# Antibody Fv designs against archaeal RNA polymerase subunit H

Target, archaeal DNA-directed RNA polymerase subunit H: MPDGGKIDVSLNNLVPKHEVISKSEEDKLLEAIGIRKQQLPKLKVTDPQCKLLGAKIGDVVKISRTDMGPNYYYRRVVK

Starting Fv, with each chain numbered sequentially: VH: EVQLQQSGPELVKPGASVKISCKASGYTFTNNGINWVKQSHGKSLEWIGNINPEIGNTSYNQKFKGKATLTVDKSSTTAYMELRSLTSEDSAVYYCTRLNAELPGMDYWGQGTTLTVSS VL: DIVMTQSHKFMSTSVGDRVSITCKASQDVSNYLAWYQQKPGQSPKLLIYSASNRYTGVPDRFTGSGSGTDFTFTISSVQAEDLAVYYCQQLYGLPLTFGGGTKLEIK

This is the structural model for those sequences.
Amino acid sequence: MPDGGKIDVSLNNLVPKHEVISKSEEDKLLEAIGIRKQQLPKLKVTDPQCKLLGAKIGDVVKISRTDMGPNYYYRRVVK
Amino acid sequence: EVQLQQSGPELVKPGASVKISCKASGYTFTNNGINWVKQSHGKSLEWIGNINPEIGNTSYNQKFKGKATLTVDKSSTTAYMELRSLTSEDSAVYYCTRLNAELPGMDYWGQGTTLTVSS
Amino acid sequence: DIVMTQSHKFMSTSVGDRVSITCKASQDVSNYLAWYQQKPGQSPKLLIYSASNRYTGVPDRFTGSGSGTDFTFTISSVQAEDLAVYYCQQLYGLPLTFGGGTKLEIK
């Protein structure tokens, strides 16, 4: 596993920015869209972005494109 | 391609009930919430409520509690809205719509079902 | 309930003009804001999500901006087929609420 070989993807505008959203933002999102967290598209915990963020299984990650302003995608971190 | 196909127009008398169907195809039915929206003639869009198709949980706009009941049938990938105790105030076009959780946004809409309540 | 206000019910414009439609939220909705187009006789169609993101297949002339409480939808060069009612919608909290709509008429 390349933990020691992290790439700072926030410096490359061709790679979407990832961030873990707070529990309160997550709760509000899930309520508004009317689904459970398990129904969100998946992002593996082994993904380099999860390792960079320190994301854990069960976290929700907001994926935004830095070159086009706030373009957001939400993923649930899984094994 | 994603489609939401609604049942046809309804002409009903006051006091009756109606059940509008919304058949979903072209995507995994249980991945996104189904929402229902009312559009009265010449008026804005009102959110009625939603249903999680995987587990059947619902949320309702308080204005429509007691009026609308949302259900799903997973095996037929169909959502339903029943409107009860109909009055002329219920005459409107009713839409089902998929709320795409990734955006988020209502990215696919049914064609609408016109409900006319008249004596 | 979060009230979404579109101050202009009607706007009249000409092909090639730039037009902007505003939407105000009664409280902070962050960027959880969508814009829809409804052409005569049709269902609404998603144009903009997350305040500023164009949905797949939406032409470049349609843009959205703003966050918090003040949002703007802009058509940079209006086309004849843009005759429609435009609605904003907040997706920040339940009940989900729409603006009253702005009907764009093309001279």

All structures and effects came from computational prediction, not from measurement.

## The heavy-chain loops and light-chain rim

The first mutant combined heavy-chain N52M and E102M with light-chain L94H. N52 had hydrogen-bonded to target Q39, E102 had rested against target P41, and L94 against target E31 and A32. Per the model, binding fell far below that of the incumbent, the starting design. No reliable pose emerged, and no single mutation could be blamed.

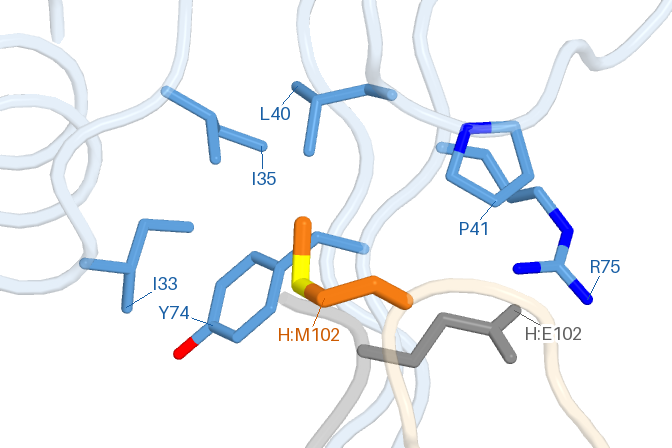
Heavy-chain E102M near target P41, Y74 and R75, with the old side chain gray, the new one orange and target residues blue. In every panel, a dashed line is a polar contact in that particular model; the description keeps to bonds found in a majority of the models.

Light-chain N31H changed a CDR-L1 residue with no consistent target contact. Binding probably persisted about unchanged. Histidine found no steady partner either, and the mutation was set aside.

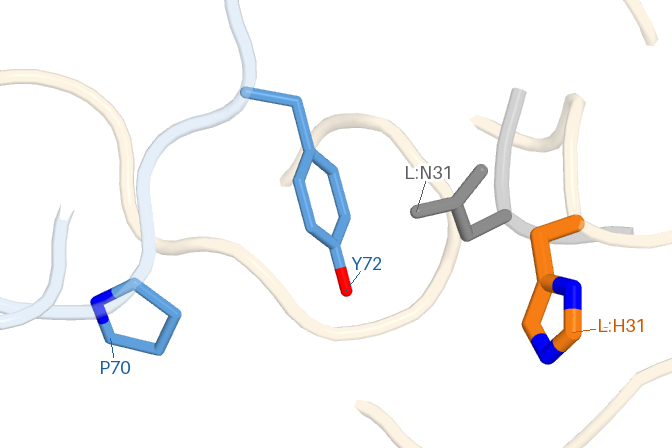
Light-chain N31H with target P70 and Y72.

Light-chain L96I altered a CDR-L3 leucine that grazed target A32. This one was dropped, with weaker predicted binding. Its pose was uncertain, and so light a contact did not explain the loss.

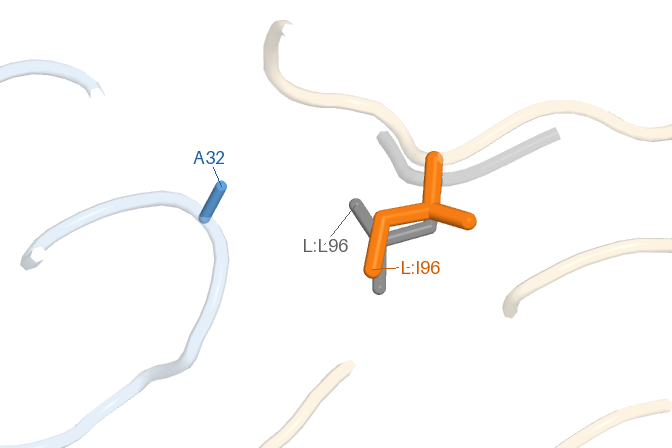
Light-chain L96I with target A32.

Heavy-chain G33L added bulk in CDR-H1, where glycine had brushed target I33, G34 and I35. With this swap, the Fv ended up a far weaker binder in the model. It had no dependable pose, perhaps because leucine could not fit so near the target backbone.

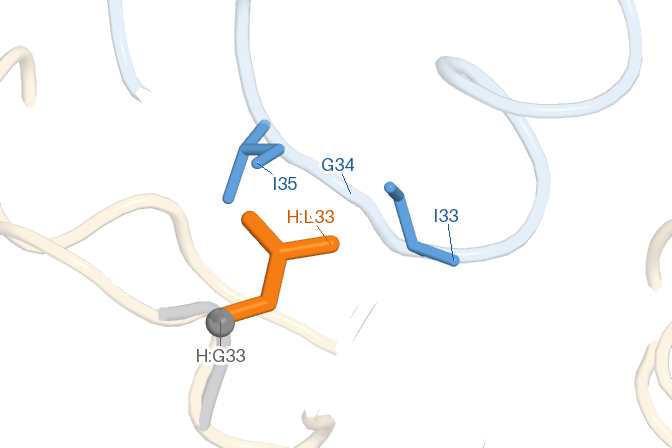
Heavy-chain G33L laid onto the incumbent's pose, with target I33, G34 and I35.

Light-chain L96V shortened the leucine beside target A32. The model suggested that this severely hindered recognition, and it could not place the complex reliably. Isoleucine and valine both branch close to the backbone, so leucine's shape may have helped support the loop.

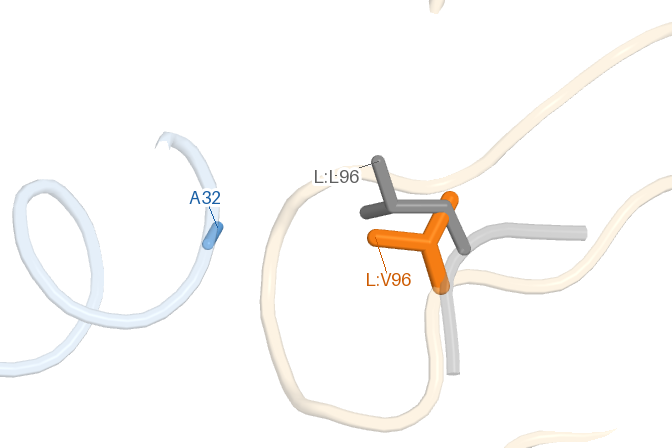
Light-chain L96V with target A32.

Light-chain N53Y replaced a CDR-L2 asparagine that hydrogen-bonded to target N71. Predicted binding moved neither up nor down appreciably, and the incumbent stayed. Tyrosine only skimmed target S64, while heavy-chain P104 lost its packing against target I33. The hydrogen bond appeared dispensable.

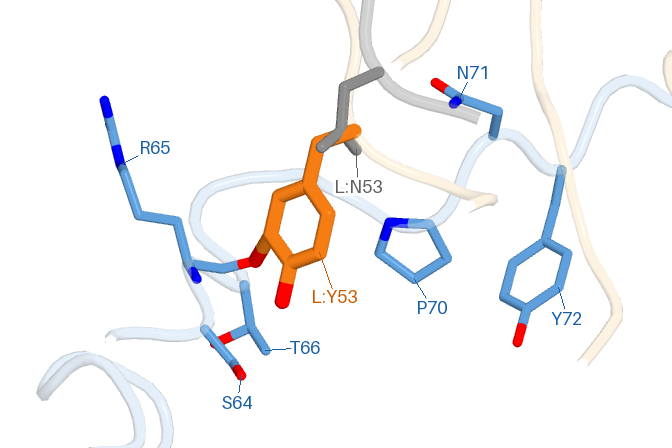
Light-chain N53Y with target S64, P70, N71 and Y72.

## The heavy chain around target R36, Q39 and P41

Heavy-chain E54L and L103A came together with light-chain N53E. E54 had formed a salt bridge with target R36 and both hydrogen-bonded to and lain against target Q39. L103 had grazed target Y74, and N53 had bonded to target N71. Binding probably deteriorated sharply, and no trustworthy pose remained. Leucine cannot make glutamate's polar interactions, a plausible cause that this combination did not isolate.

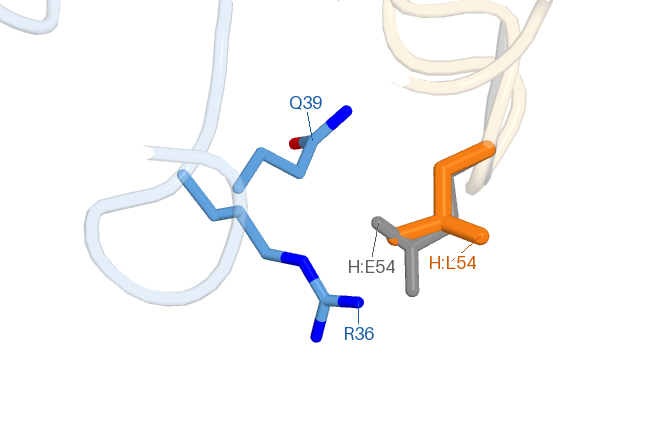
Heavy-chain E54L laid onto the incumbent's pose, with target R36 and Q39.

Another mutant joined heavy-chain N31S, G33H and E54H. N31 had brushed target I35 and Q39, G33 had bordered target I33 to I35, and E54 had engaged target R36 and Q39. It was discarded as a far weaker predicted binder. The pose was unresolved; crowding at heavy-chain 33 and loss of the negative charge at 54 could each have contributed.

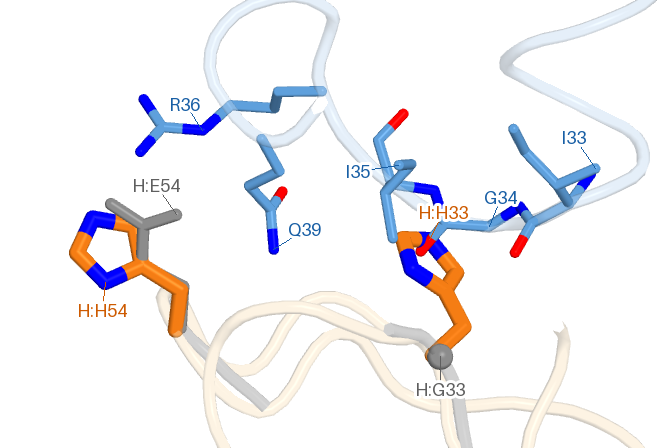
Heavy-chain G33H and E54H laid onto the incumbent's pose, with target I33 to R36 and Q39.

Heavy-chain N52V, on its own, replaced the CDR-H2 amide that hydrogen-bonded to target Q39. The swap left a much weaker binder, by prediction, with no settled pose. Valine cannot hydrogen-bond through its side chain, and neither could the earlier methionine do so well, suggesting that this site needed a polar partner.

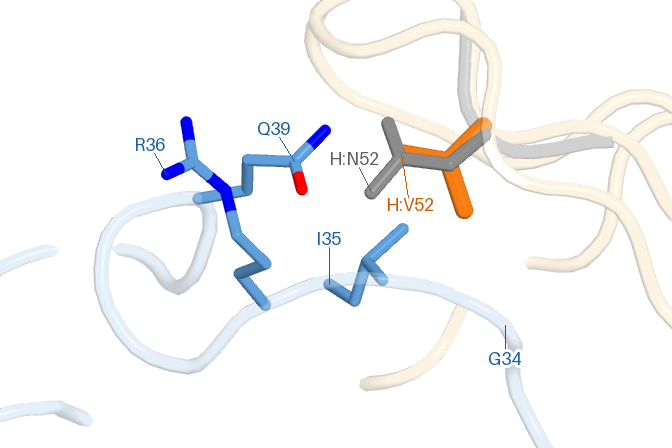
Heavy-chain N52V laid onto the incumbent's pose, with target R36 and Q39.

Heavy-chain E102K reversed the charge of the CDR-H3 residue lying against target P41. The model suggested that this hindered recognition. The pose was unreliable, but repulsion from nearby target R75 was one possible cause.

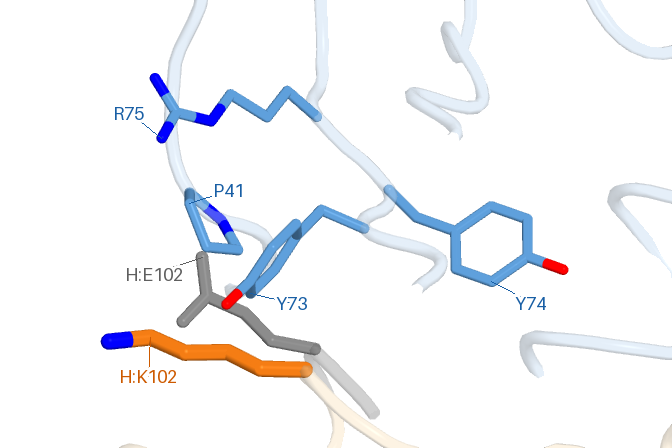
Heavy-chain E102K with target P41, Y73, Y74 and R75.

Heavy-chain E102I offered target P41 a branched hydrocarbon instead of glutamate. Per the model, binding dropped steeply, again without a credible pose. Isoleucine fared worse than lysine, so shape, and not just charge, probably mattered.

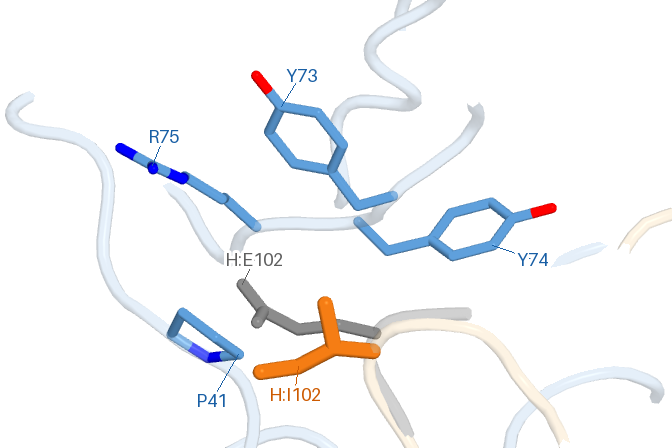
Heavy-chain E102I with target P41, Y73, Y74 and R75.

## The target strand from N71 to R75 and its surroundings

Heavy-chain G33A was combined with light-chain N31H and Y49I. G33 had skimmed target I33 to I35, N31 had no steady contact, and the framework residue Y49 had grazed target N71 and Y73. Binding probably improved, and this mutant became the incumbent.

Heavy-chain A33 now nestled against target G34. In the light chain, H31 hydrogen-bonded to target Y74, I49 brushed target Y72, and the unchanged S50 gained packing against that same tyrosine. A methyl group apparently fitted where leucine had not, and removing the light-chain tyrosine may have let CDR-L2 approach the strand. N31H had been neutral alone, so any benefit from it depended on its companions, but the credit could not be divided.

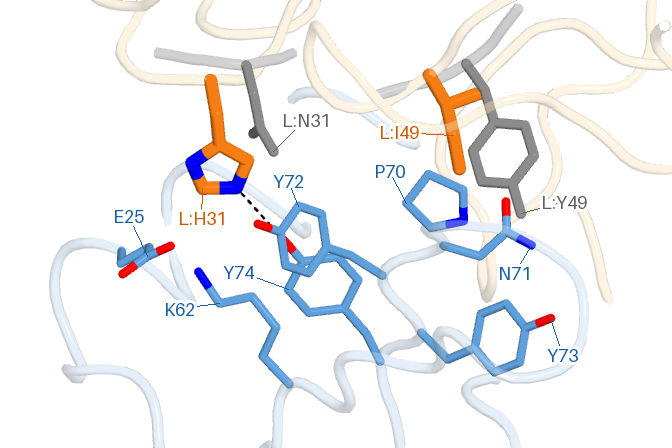
Light-chain Y49I and N31H with target P70 through Y74.

Light-chain N53G removed a side chain that, in this incumbent, hydrogen-bonded to the backbone of target P70 and lay against target N71. It was a keeper, with stronger predicted binding. G53 made a backbone-to-backbone hydrogen bond with target P70, light-chain R54 gained another with target M68, and light-chain I49 settled against target N71. Glycine's small size and flexibility probably let the two backbones meet, an opportunity tyrosine had not offered.

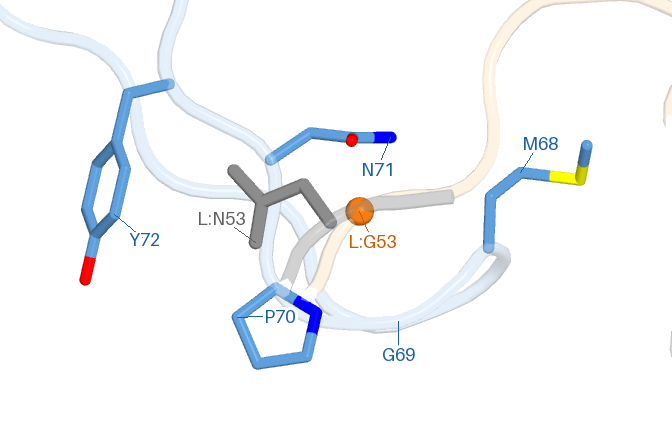
Light-chain N53G with target M68 through Y72.

Heavy-chain E102M was then tried alone. By now the glutamate lay against target P41 and Y73, shared a backbone hydrogen bond with target Y74 and formed a salt bridge with target R75. With methionine swapped in, the Fv was predicted to bind about like the incumbent, which was retained. Only the salt bridge disappeared. An unbranched side chain without positive charge therefore seemed sufficient, although lysine and isoleucine had been tested in an earlier background.

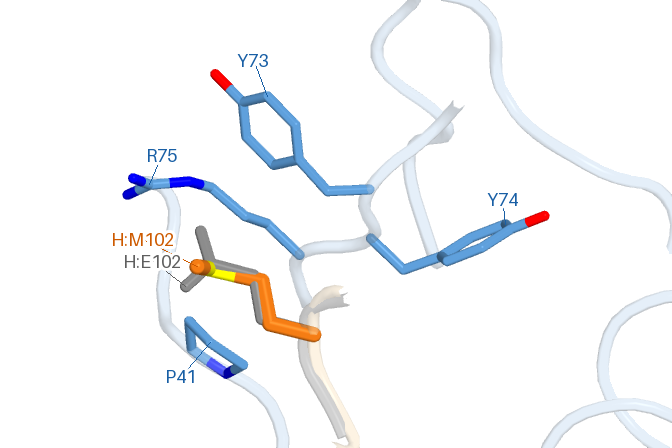
Heavy-chain E102M with target P41, Y73, Y74 and R75.

Heavy-chain L103F enlarged a CDR-H3 residue that now rested on target Y73. The model suggested that this enhanced recognition, and the mutant became the incumbent. Phenylalanine kept that contact, while heavy-chain P104 traded packing on target Y74 for target L29. A broader aromatic surface probably suited the tyrosine, and the neighboring shift may also have helped.

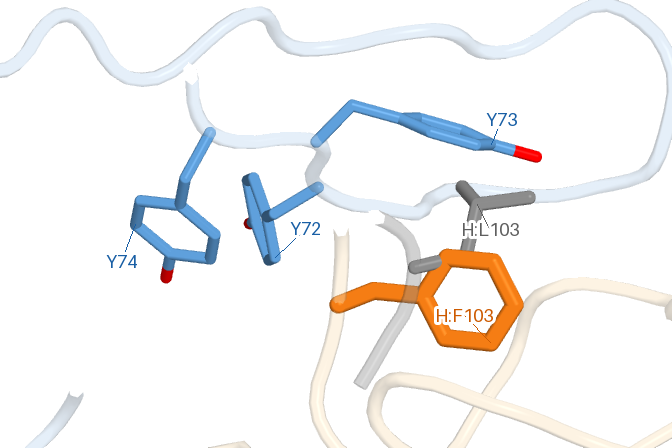
Heavy-chain L103F with target Y72, Y73 and Y74.

## The target helix end and adjoining strand

Heavy-chain A33H and F103V were combined with light-chain S50L. A33 had touched target G34, and F103 target Y73. S50 had lain against target N71 and Y72, hydrogen-bonding to the latter's backbone. Per the model, binding fell far below the incumbent's, and no dependable pose was found. Added bulk at heavy-chain 33, a lost aromatic ring and a lost hydroxyl were all plausible, inseparable causes.

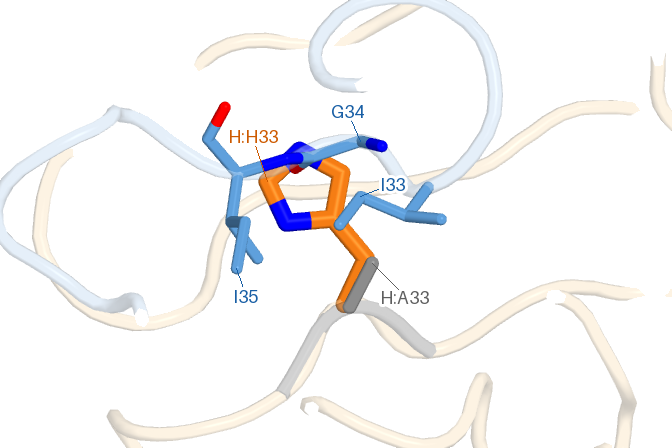
Heavy-chain A33H laid onto the incumbent's pose, with target I33, G34 and I35.

Heavy-chain L99R introduced a charge where a CDR-H3 leucine had sat against target I33. Binding probably deteriorated, so the incumbent stood. Arginine kept that contact and hydrogen-bonded to the backbone of target A32, while light-chain Y32 gained contacts with target L29 and Y74. However, heavy-chain P104 lost target L29 and I33, and light-chain S50 lost its packing on target Y72. The long, charged side chain apparently disturbed a hydrophobic patch more than the new contacts could repay.

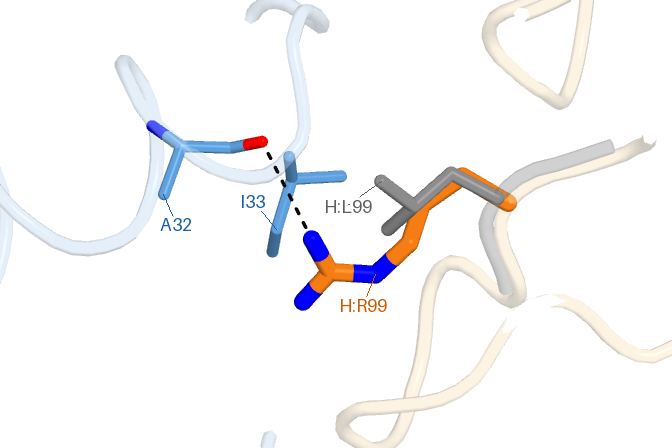
Heavy-chain L99R with target A32 and I33.

## What the predictions favor

The best design carried heavy-chain G33A and L103F with light-chain N31H, Y49I and N53G. Its modelled interface was confident, and its predicted binding far exceeded the starting design's.

Its sequence: VH: EVQLQQSGPELVKPGASVKISCKASGYTFTNNAINWVKQSHGKSLEWIGNINPEIGNTSYNQKFKGKATLTVDKSSTTAYMELRSLTSEDSAVYYCTRLNAEFPGMDYWGQGTTLTVSS VL: DIVMTQSHKFMSTSVGDRVSITCKASQDVSHYLAWYQQKPGQSPKLLIISASGRYTGVPDRFTGSGSGTDFTFTISSVQAEDLAVYYCQQLYGLPLTFGGGTKLEIK

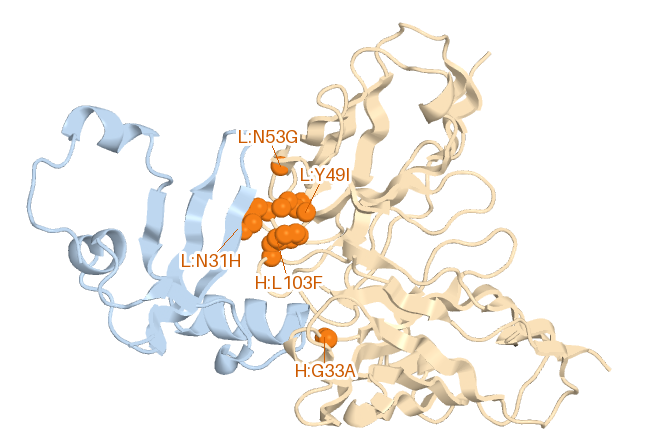
The whole final complex, with the target pale blue, the binder pale orange and side chains that differ from the start as orange spheres.

At target R36 and Q39, the predictions favored polar partners: asparagine at heavy-chain 52 and, less certainly, glutamate at 54, which was only changed in combinations. Around target L29 and I33, they favored the nonpolar heavy-chain L99 and P104, with a small residue such as alanine at heavy-chain 33 facing target G34.

Along the target strand, they favored phenylalanine at heavy-chain 103 against target Y73, and glutamate or methionine at 102 beside target P41. Glycine at light-chain 53 suited backbone pairing with the target's M68 to P70 loop, alongside light-chain I49, S50 and H31 on the strand, whose separate contributions remained unresolved.

The predictions argued against bulk at heavy-chain 33, a hydrophobic residue at 52, arginine at 99, lysine or isoleucine at 102, and isoleucine or valine at light-chain 96.